# Nanobody design against a DUF3718 protein

The target is a DUF3718 domain-containing protein from Gammaproteobacteria: MKSFILGSLIAATAVAGVSFSQPAKAQNELALSLCTYVQGDDTMRLRKKLRDSRVRMRDVYSGIQCNGQSLLQFAMTNGSNEIGTFMVGRLSVDDLASSGDYQWAQQNGHGGSPIAAAIKERAGL

The starting nanobody, numbered sequentially along its chain: QVQLVETGGGLVQPGGSLKLSCAASGSILDFNFMGWYRQAPGKQRELVATMSSDEVTFSEDSVKGRFTISRDNAKNTVYLQMNSLKPEDTAVYYCNAVSKSGSGQKYWGQGTQVTVSS

Backbone model:
Amino acid sequence: MKSFILGSLIAATAVAGVSFSQPAKAQNELALSLCTYVQGDDTMRLRKKLRDSRVRMRDVYSGIQCNGQSLLQFAMTNGSNEIGTFMVGRLSVDDLASSGDYQWAQQNGHGGSPIAAAIKERAGL
Amino acid sequence: QVQLVETGGGLVQPGGSLKLSCAASGSILDFNFMGWYRQAPGKQRELVATMSSDEVTFSEDSVKGRFTISRDNAKNTVYLQMNSLKPEDTAVYYCNAVSKSGSGQKYWGQGTQVTVSS
């Protein structure tokens, strides 16, 4: 007579992490549109896009890069002073202080930018 | 130095179609953005459609669903397919590109006229 030991194997169901397969086009389209409006200094269209997408600048700022630059760095590179100063006004003091955008401006030949001046004033730098 | 040359403009009746081409003198894979702008008489130049290097596209609300941007990497050409044309689409259409290299050098074509009228 052979005794069988019944071990309860609890199959650990790997909960597949929910990869948010958001439509890549929708997320990238928002980033592309904001980058393109910054390039063109088109403050009105940027404001409209934020409203229509129901997002605030502070909610999307850190997640967007244009040519490997932040939106404010890209604005400084393009001389997009209206939209750049608008965006500074929509970011918190803490976000501006921690972004590194003011230091980037000093290090990349944009120390005289009106956008860099706006960052410095608002963030207390 | 990159040159951009637009072709395909012309006169078309309302509801008609045109396909614009923008041929680059170098590889379009060297750009982060390529796109189309237009300027109507007495108006400022406005974005029409743009494409990223990853082929993400964006079109302005006024042309969304009617205009489609595309590219052919082998021909170094970006296209704008314009369908259901309206008189308000009448403008000079400009190709634009932004380089991946350096500080993002911008390039503009000479423009092509699109006229939509009866």

All structures and outcomes here are a model's predictions, untested by experiment.

## Variant 1

What do F33L, F58H and G104D do together? The binder's F33 (CDR1) packs against target L32 and C35, its F58 (CDR2) covers target E29, L32, S33 and Y37, and its G104 (CDR3) grazes target N67.

The model finds binding far less likely and cannot place the nanobody reliably. Shrinking both phenylalanines may cost hydrophobic packing, though no swap is isolated.

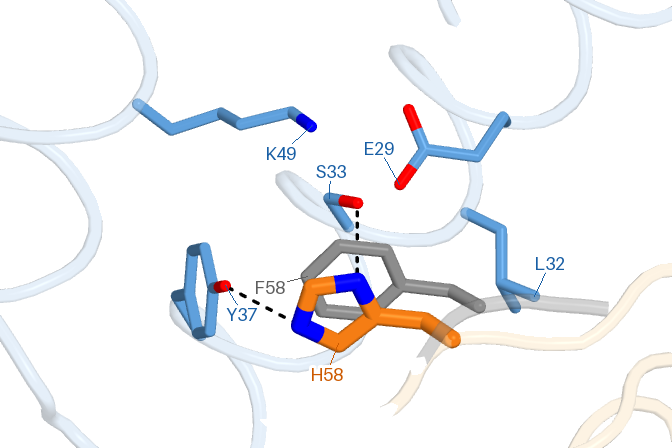
F58H near target E29, L32, S33, Y37 and K49, with the old side chain gray, the new one orange and target residues blue. Only one of the repeated predictions is pictured each time, with dashes for its possible hydrogen bonds; the text goes by what most predictions agree on, which may be fewer bonds.

## Variant 2

How does S103D fare in CDR3, where the serine only brushes target T77?

The predicted chance of binding hardly moves. Aspartate also just brushes T77, so the charge probably sits too far out to matter.

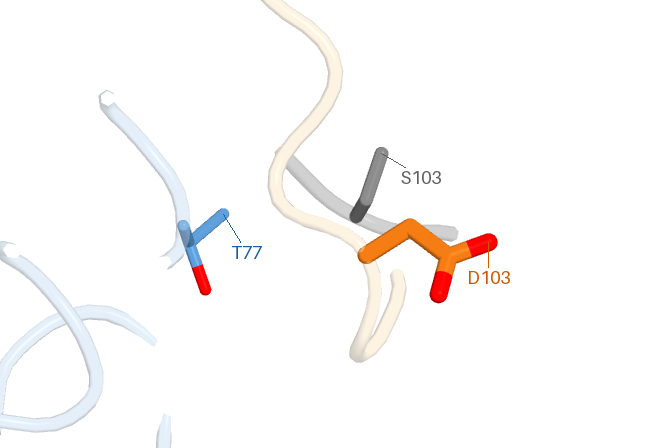
S103D beside target T77.

## Variant 3

What follows from T50Y, S52T and S103P? In CDR2, T50 rests on target L32 and T36, while S52 skims L32. S103 lies lightly against target T77.

By the model, this variant is much less likely to bind, and its position is uncertain. Tyrosine could crowd the target helix, or proline could distort CDR3.

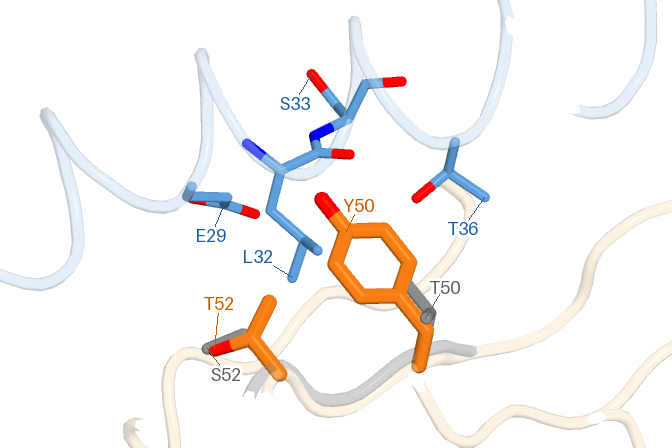
T50Y and S52T laid onto the parent's pose, near target E29, L32, S33 and T36.

## Variant 4

CDR1's N32 packs against target N67 and hydrogen-bonds to it. What happens with N32F?

Binding becomes far more likely in the model, and this variant becomes the parent sequence. The hydrogen bond goes, but the ring lies against target C35, C66 and N67, while binder F33 gains target Q39. Covering the nonpolar cysteines appears to outweigh the polar bond.

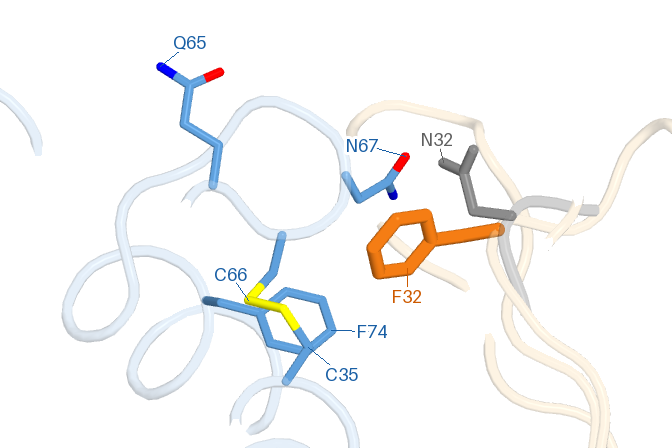
N32F among target C35, Q65, C66, N67 and F74.

## Variant 5

CDR2's V56 sits against target N28, E29 and L32. What does the longer side chain of V56L do?

The model rates it less likely to bind than the parent sequence. Leucine keeps N28 and L32 but loses E29, and binder F33 shifts from target L32 to F74. The extra length may nudge the nanobody out of its seat on the helix.

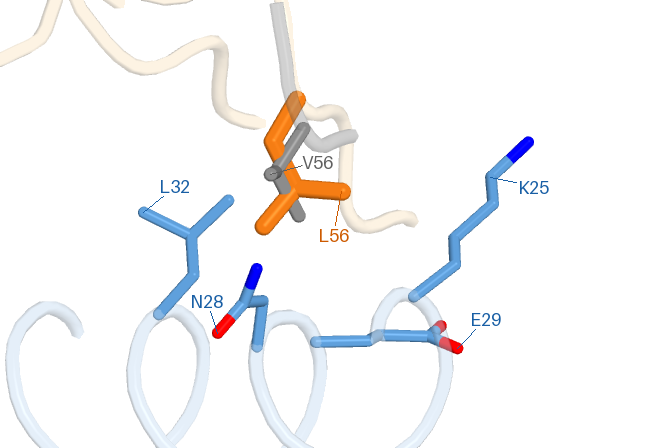
V56L with target K25, N28, E29 and L32.

## Variant 6

How do F32Y, T50A and S101L combine? F32 covers target C35, C66 and N67, T50 meets target L32 and T36, and CDR3's S101 grazes N67.

Predicted binding is less likely, so the parent sequence stays. Tyrosine retains the ring's partners, but alanine hardly reaches L32 and T36, and L101 finds no lasting contact. Lost packing at position 50 is a plausible but unproven cause.

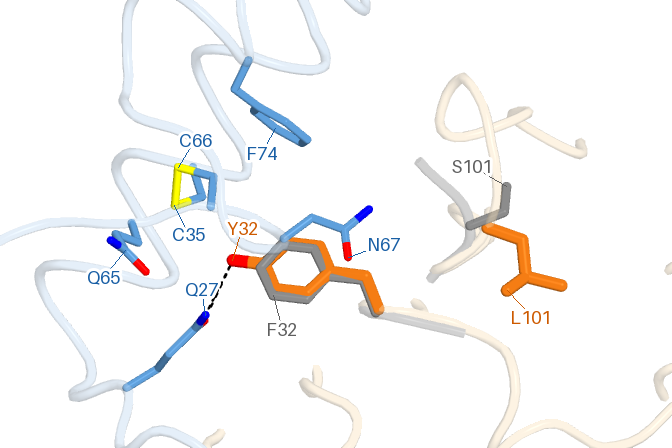
F32Y and S101L with target Q27, C35, Q65, C66, N67 and F74.

## Variant 7

In the parent sequence, S52 packs against target L32. Does S52N change anything?

The model sees binding as about equally likely, and serine is kept. Asparagine only skims L32, suggesting that serine's contact contributes little.

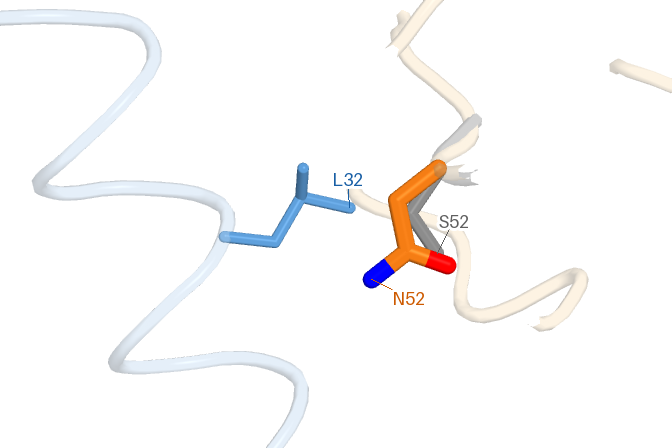
S52N beside target L32.

## Variant 8

What comes of F33Y, S52F and S99L? F33 now lies against target L32, T36 and Q39, S52 meets L32, and CDR3's S99 makes a backbone hydrogen bond with target N67.

The modelled likelihood of binding falls sharply, with no dependable pose. Enlarging two side chains beside L32 may overfill that space.

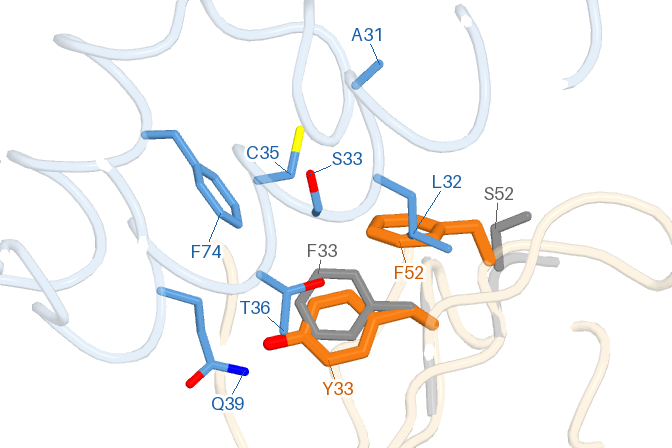
F33Y and S52F laid onto the parent's pose, near target A31, L32, S33, C35, T36, Q39 and F74.

## Variant 9

What about F32S, F33Y and T50D? F32 covers target C35, C66 and N67, while F33 and T50 share target L32 and T36, with F33 also reaching Q39.

This variant is far less likely to bind, by the model, which settles on no clear placement. Each swap adds polarity at a largely nonpolar contact, so any could contribute.

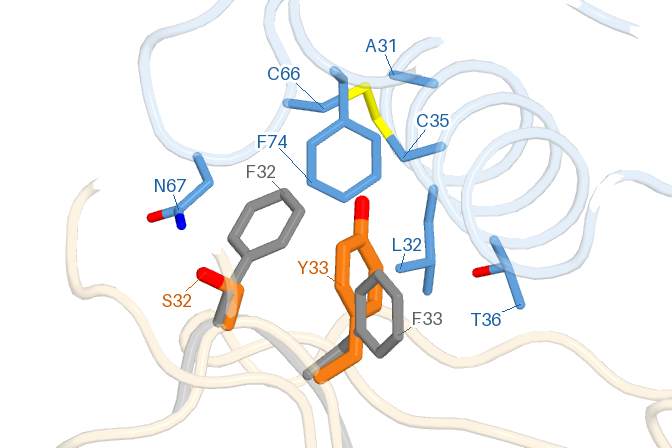
F33Y and F32S laid onto the parent's pose, near target A31, L32, C35, T36, C66, N67 and F74.

## Variant 10

What does F32L do to the residue resting on target C35, C66 and N67?

Binding is predicted to be about as likely as before, and phenylalanine stays. Leucine packs against target N67 and F74, while hydrogen bonds from binder N96 to target Q39 and from binder S99 to N67 disappear. Hydrophobic bulk may matter more here than aromaticity.

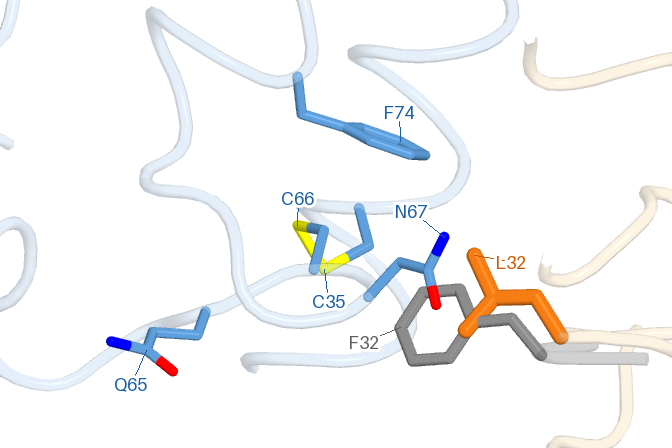
F32L among target C35, Q65, C66, N67 and F74.

## Variant 11

How do F33V, S52Q and S99L fare together? F33 packs against target L32, T36 and Q39, S52 touches L32, and S99 bonds to target N67 through the backbone.

The model judges this variant more likely to bind, making it the parent sequence. Valine only grazes L32 and Q39, glutamine packs against L32, and L99 preserves the backbone bond. The contacts do not explain the gain, and no single swap can be credited. S99L also appeared in variant 8, so the trouble there probably involved the added aromatics.

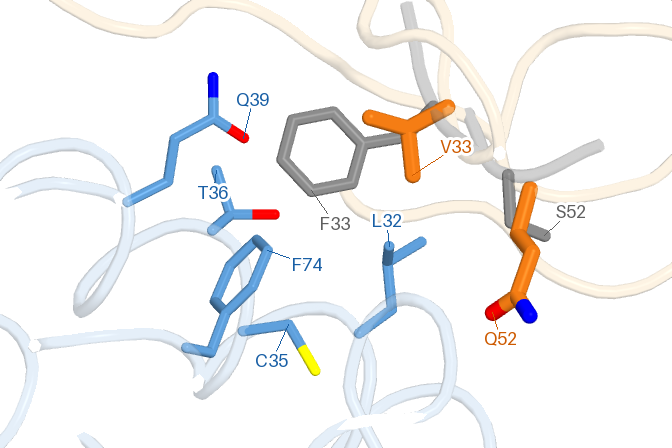
F33V and S52Q with target L32, C35, T36, Q39 and F74.

## Variant 12

CDR3's Q105 has no stable contact with the target. What does Q105E do?

The predicted likelihood of binding is essentially unchanged. Glutamate finds no partner either, presumably leaving its charge in solvent.

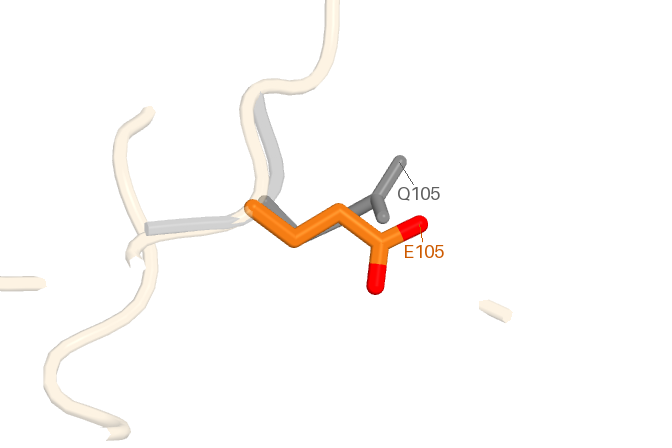
Q105E, with no target residue close enough to draw.

## Variant 13

What is the effect of D30N, which removes a charge from a CDR1 residue with no lasting target contact?

By the model, binding is about as likely either way. Asparagine also stays clear of the target, and the parent sequence keeps D30.

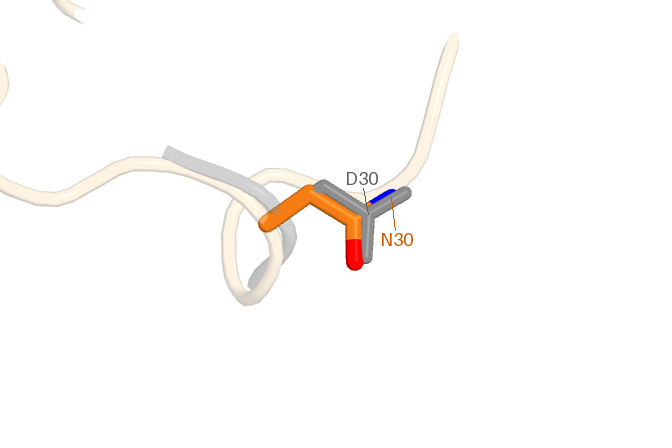
D30N, with no target residue near enough to show.

## Variant 14

What happens with Q52W, L99T and S103L? Q52 rests on target L32, L99 holds the backbone bond to target N67, and S103 brushes target T77.

The model makes binding much less likely and offers no trustworthy pose. Tryptophan may be too bulky beside L32, echoing S52F, although neither is tested alone.

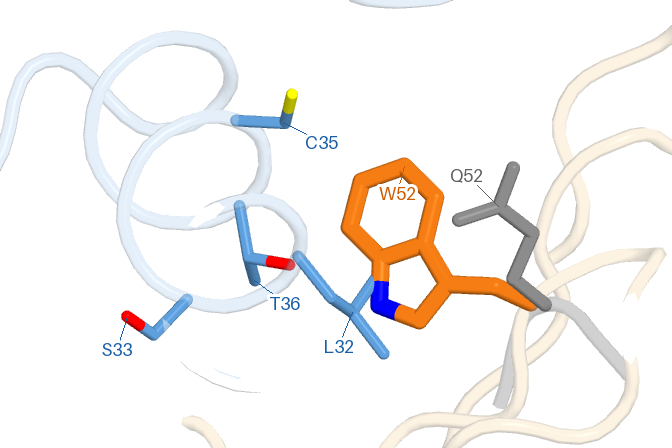
Q52W laid onto the parent's pose, near target L32, S33, C35 and T36.

## Variant 15

How do Q52N, V56L and Q105E behave together? Q52 meets target L32, V56 meets target N28 and L32, and Q105 has no steady partner.

Binding is far less likely in the prediction. N52 barely reaches L32, L56 keeps valine's partners, and E105 remains free. V56L was unfavorable alone, and shortening Q52 may compound it, but these modest contact changes do not explain so large a drop.

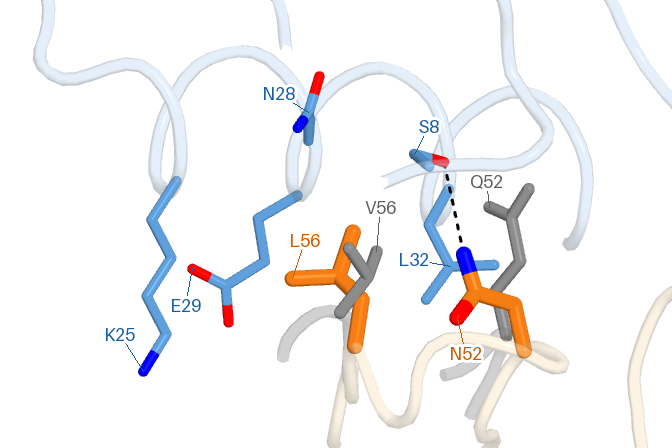
V56L and Q52N with target S8, K25, N28, E29 and L32.

## Variant 16

What do F32H, F58Y and V98L bring? F32 now covers target C35, C66, N67 and F74, F58 spans target E29, L32, S33 and Y37, and CDR3's V98 grazes target Q39 and N67.

The modelled chance of binding drops steeply, and the placement becomes uncertain. Making both rings more polar may weaken their packing, though V98L could also contribute.

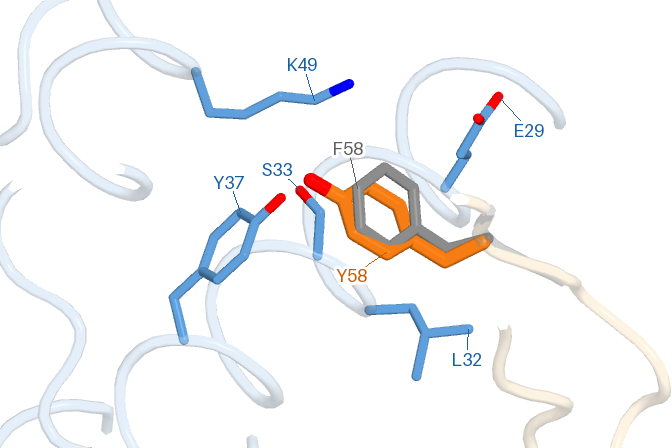
F58Y laid onto the parent's pose, near target E29, L32, S33, Y37 and K49.

## What the target wants

The best design is variant 11, carrying N32F, F33V, S52Q and S99L. The model places it confidently and finds it far more likely to bind than the starting nanobody.

Its sequence is: QVQLVETGGGLVQPGGSLKLSCAASGSILDFFVMGWYRQAPGKQRELVATMQSDEVTFSEDSVKGRFTISRDNAKNTVYLQMNSLKPEDTAVYYCNAVLKSGSGQKYWGQGTQVTVSS

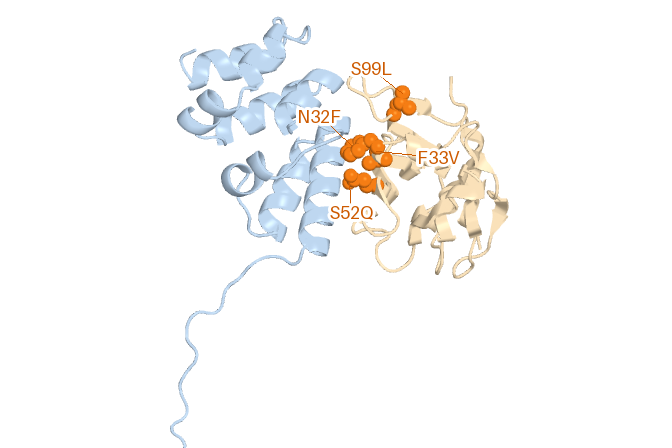
The final complex, with the target pale blue, the binder pale orange and side chains changed from the start as orange spheres.

The predictions most clearly favor a large hydrophobic residue at binder position 32, where phenylalanine covers target C35, C66, N67 and F74 and leucine does about as well. Along the target helix around L32, they favor compact T50 and V56 with nonpolar F58. V33 and Q52 are supported only jointly with L99.

Polar contacts, never tested directly, surround this core. Binder E60 pairs with target Y37 and R45, D61 with K48, K64 with E29, and K106 with N78, while binder L99 and S101 make backbone bonds to target N67.

The predictions argue against leucine at 56. Less certainly, because these swaps came in groups, they disfavor aromatics at 50 or 52, alanine or aspartate at 50, tyrosine at 33, and more polar residues at 32 or 58. Charge changes at 30, 103 and 105 make little predicted difference.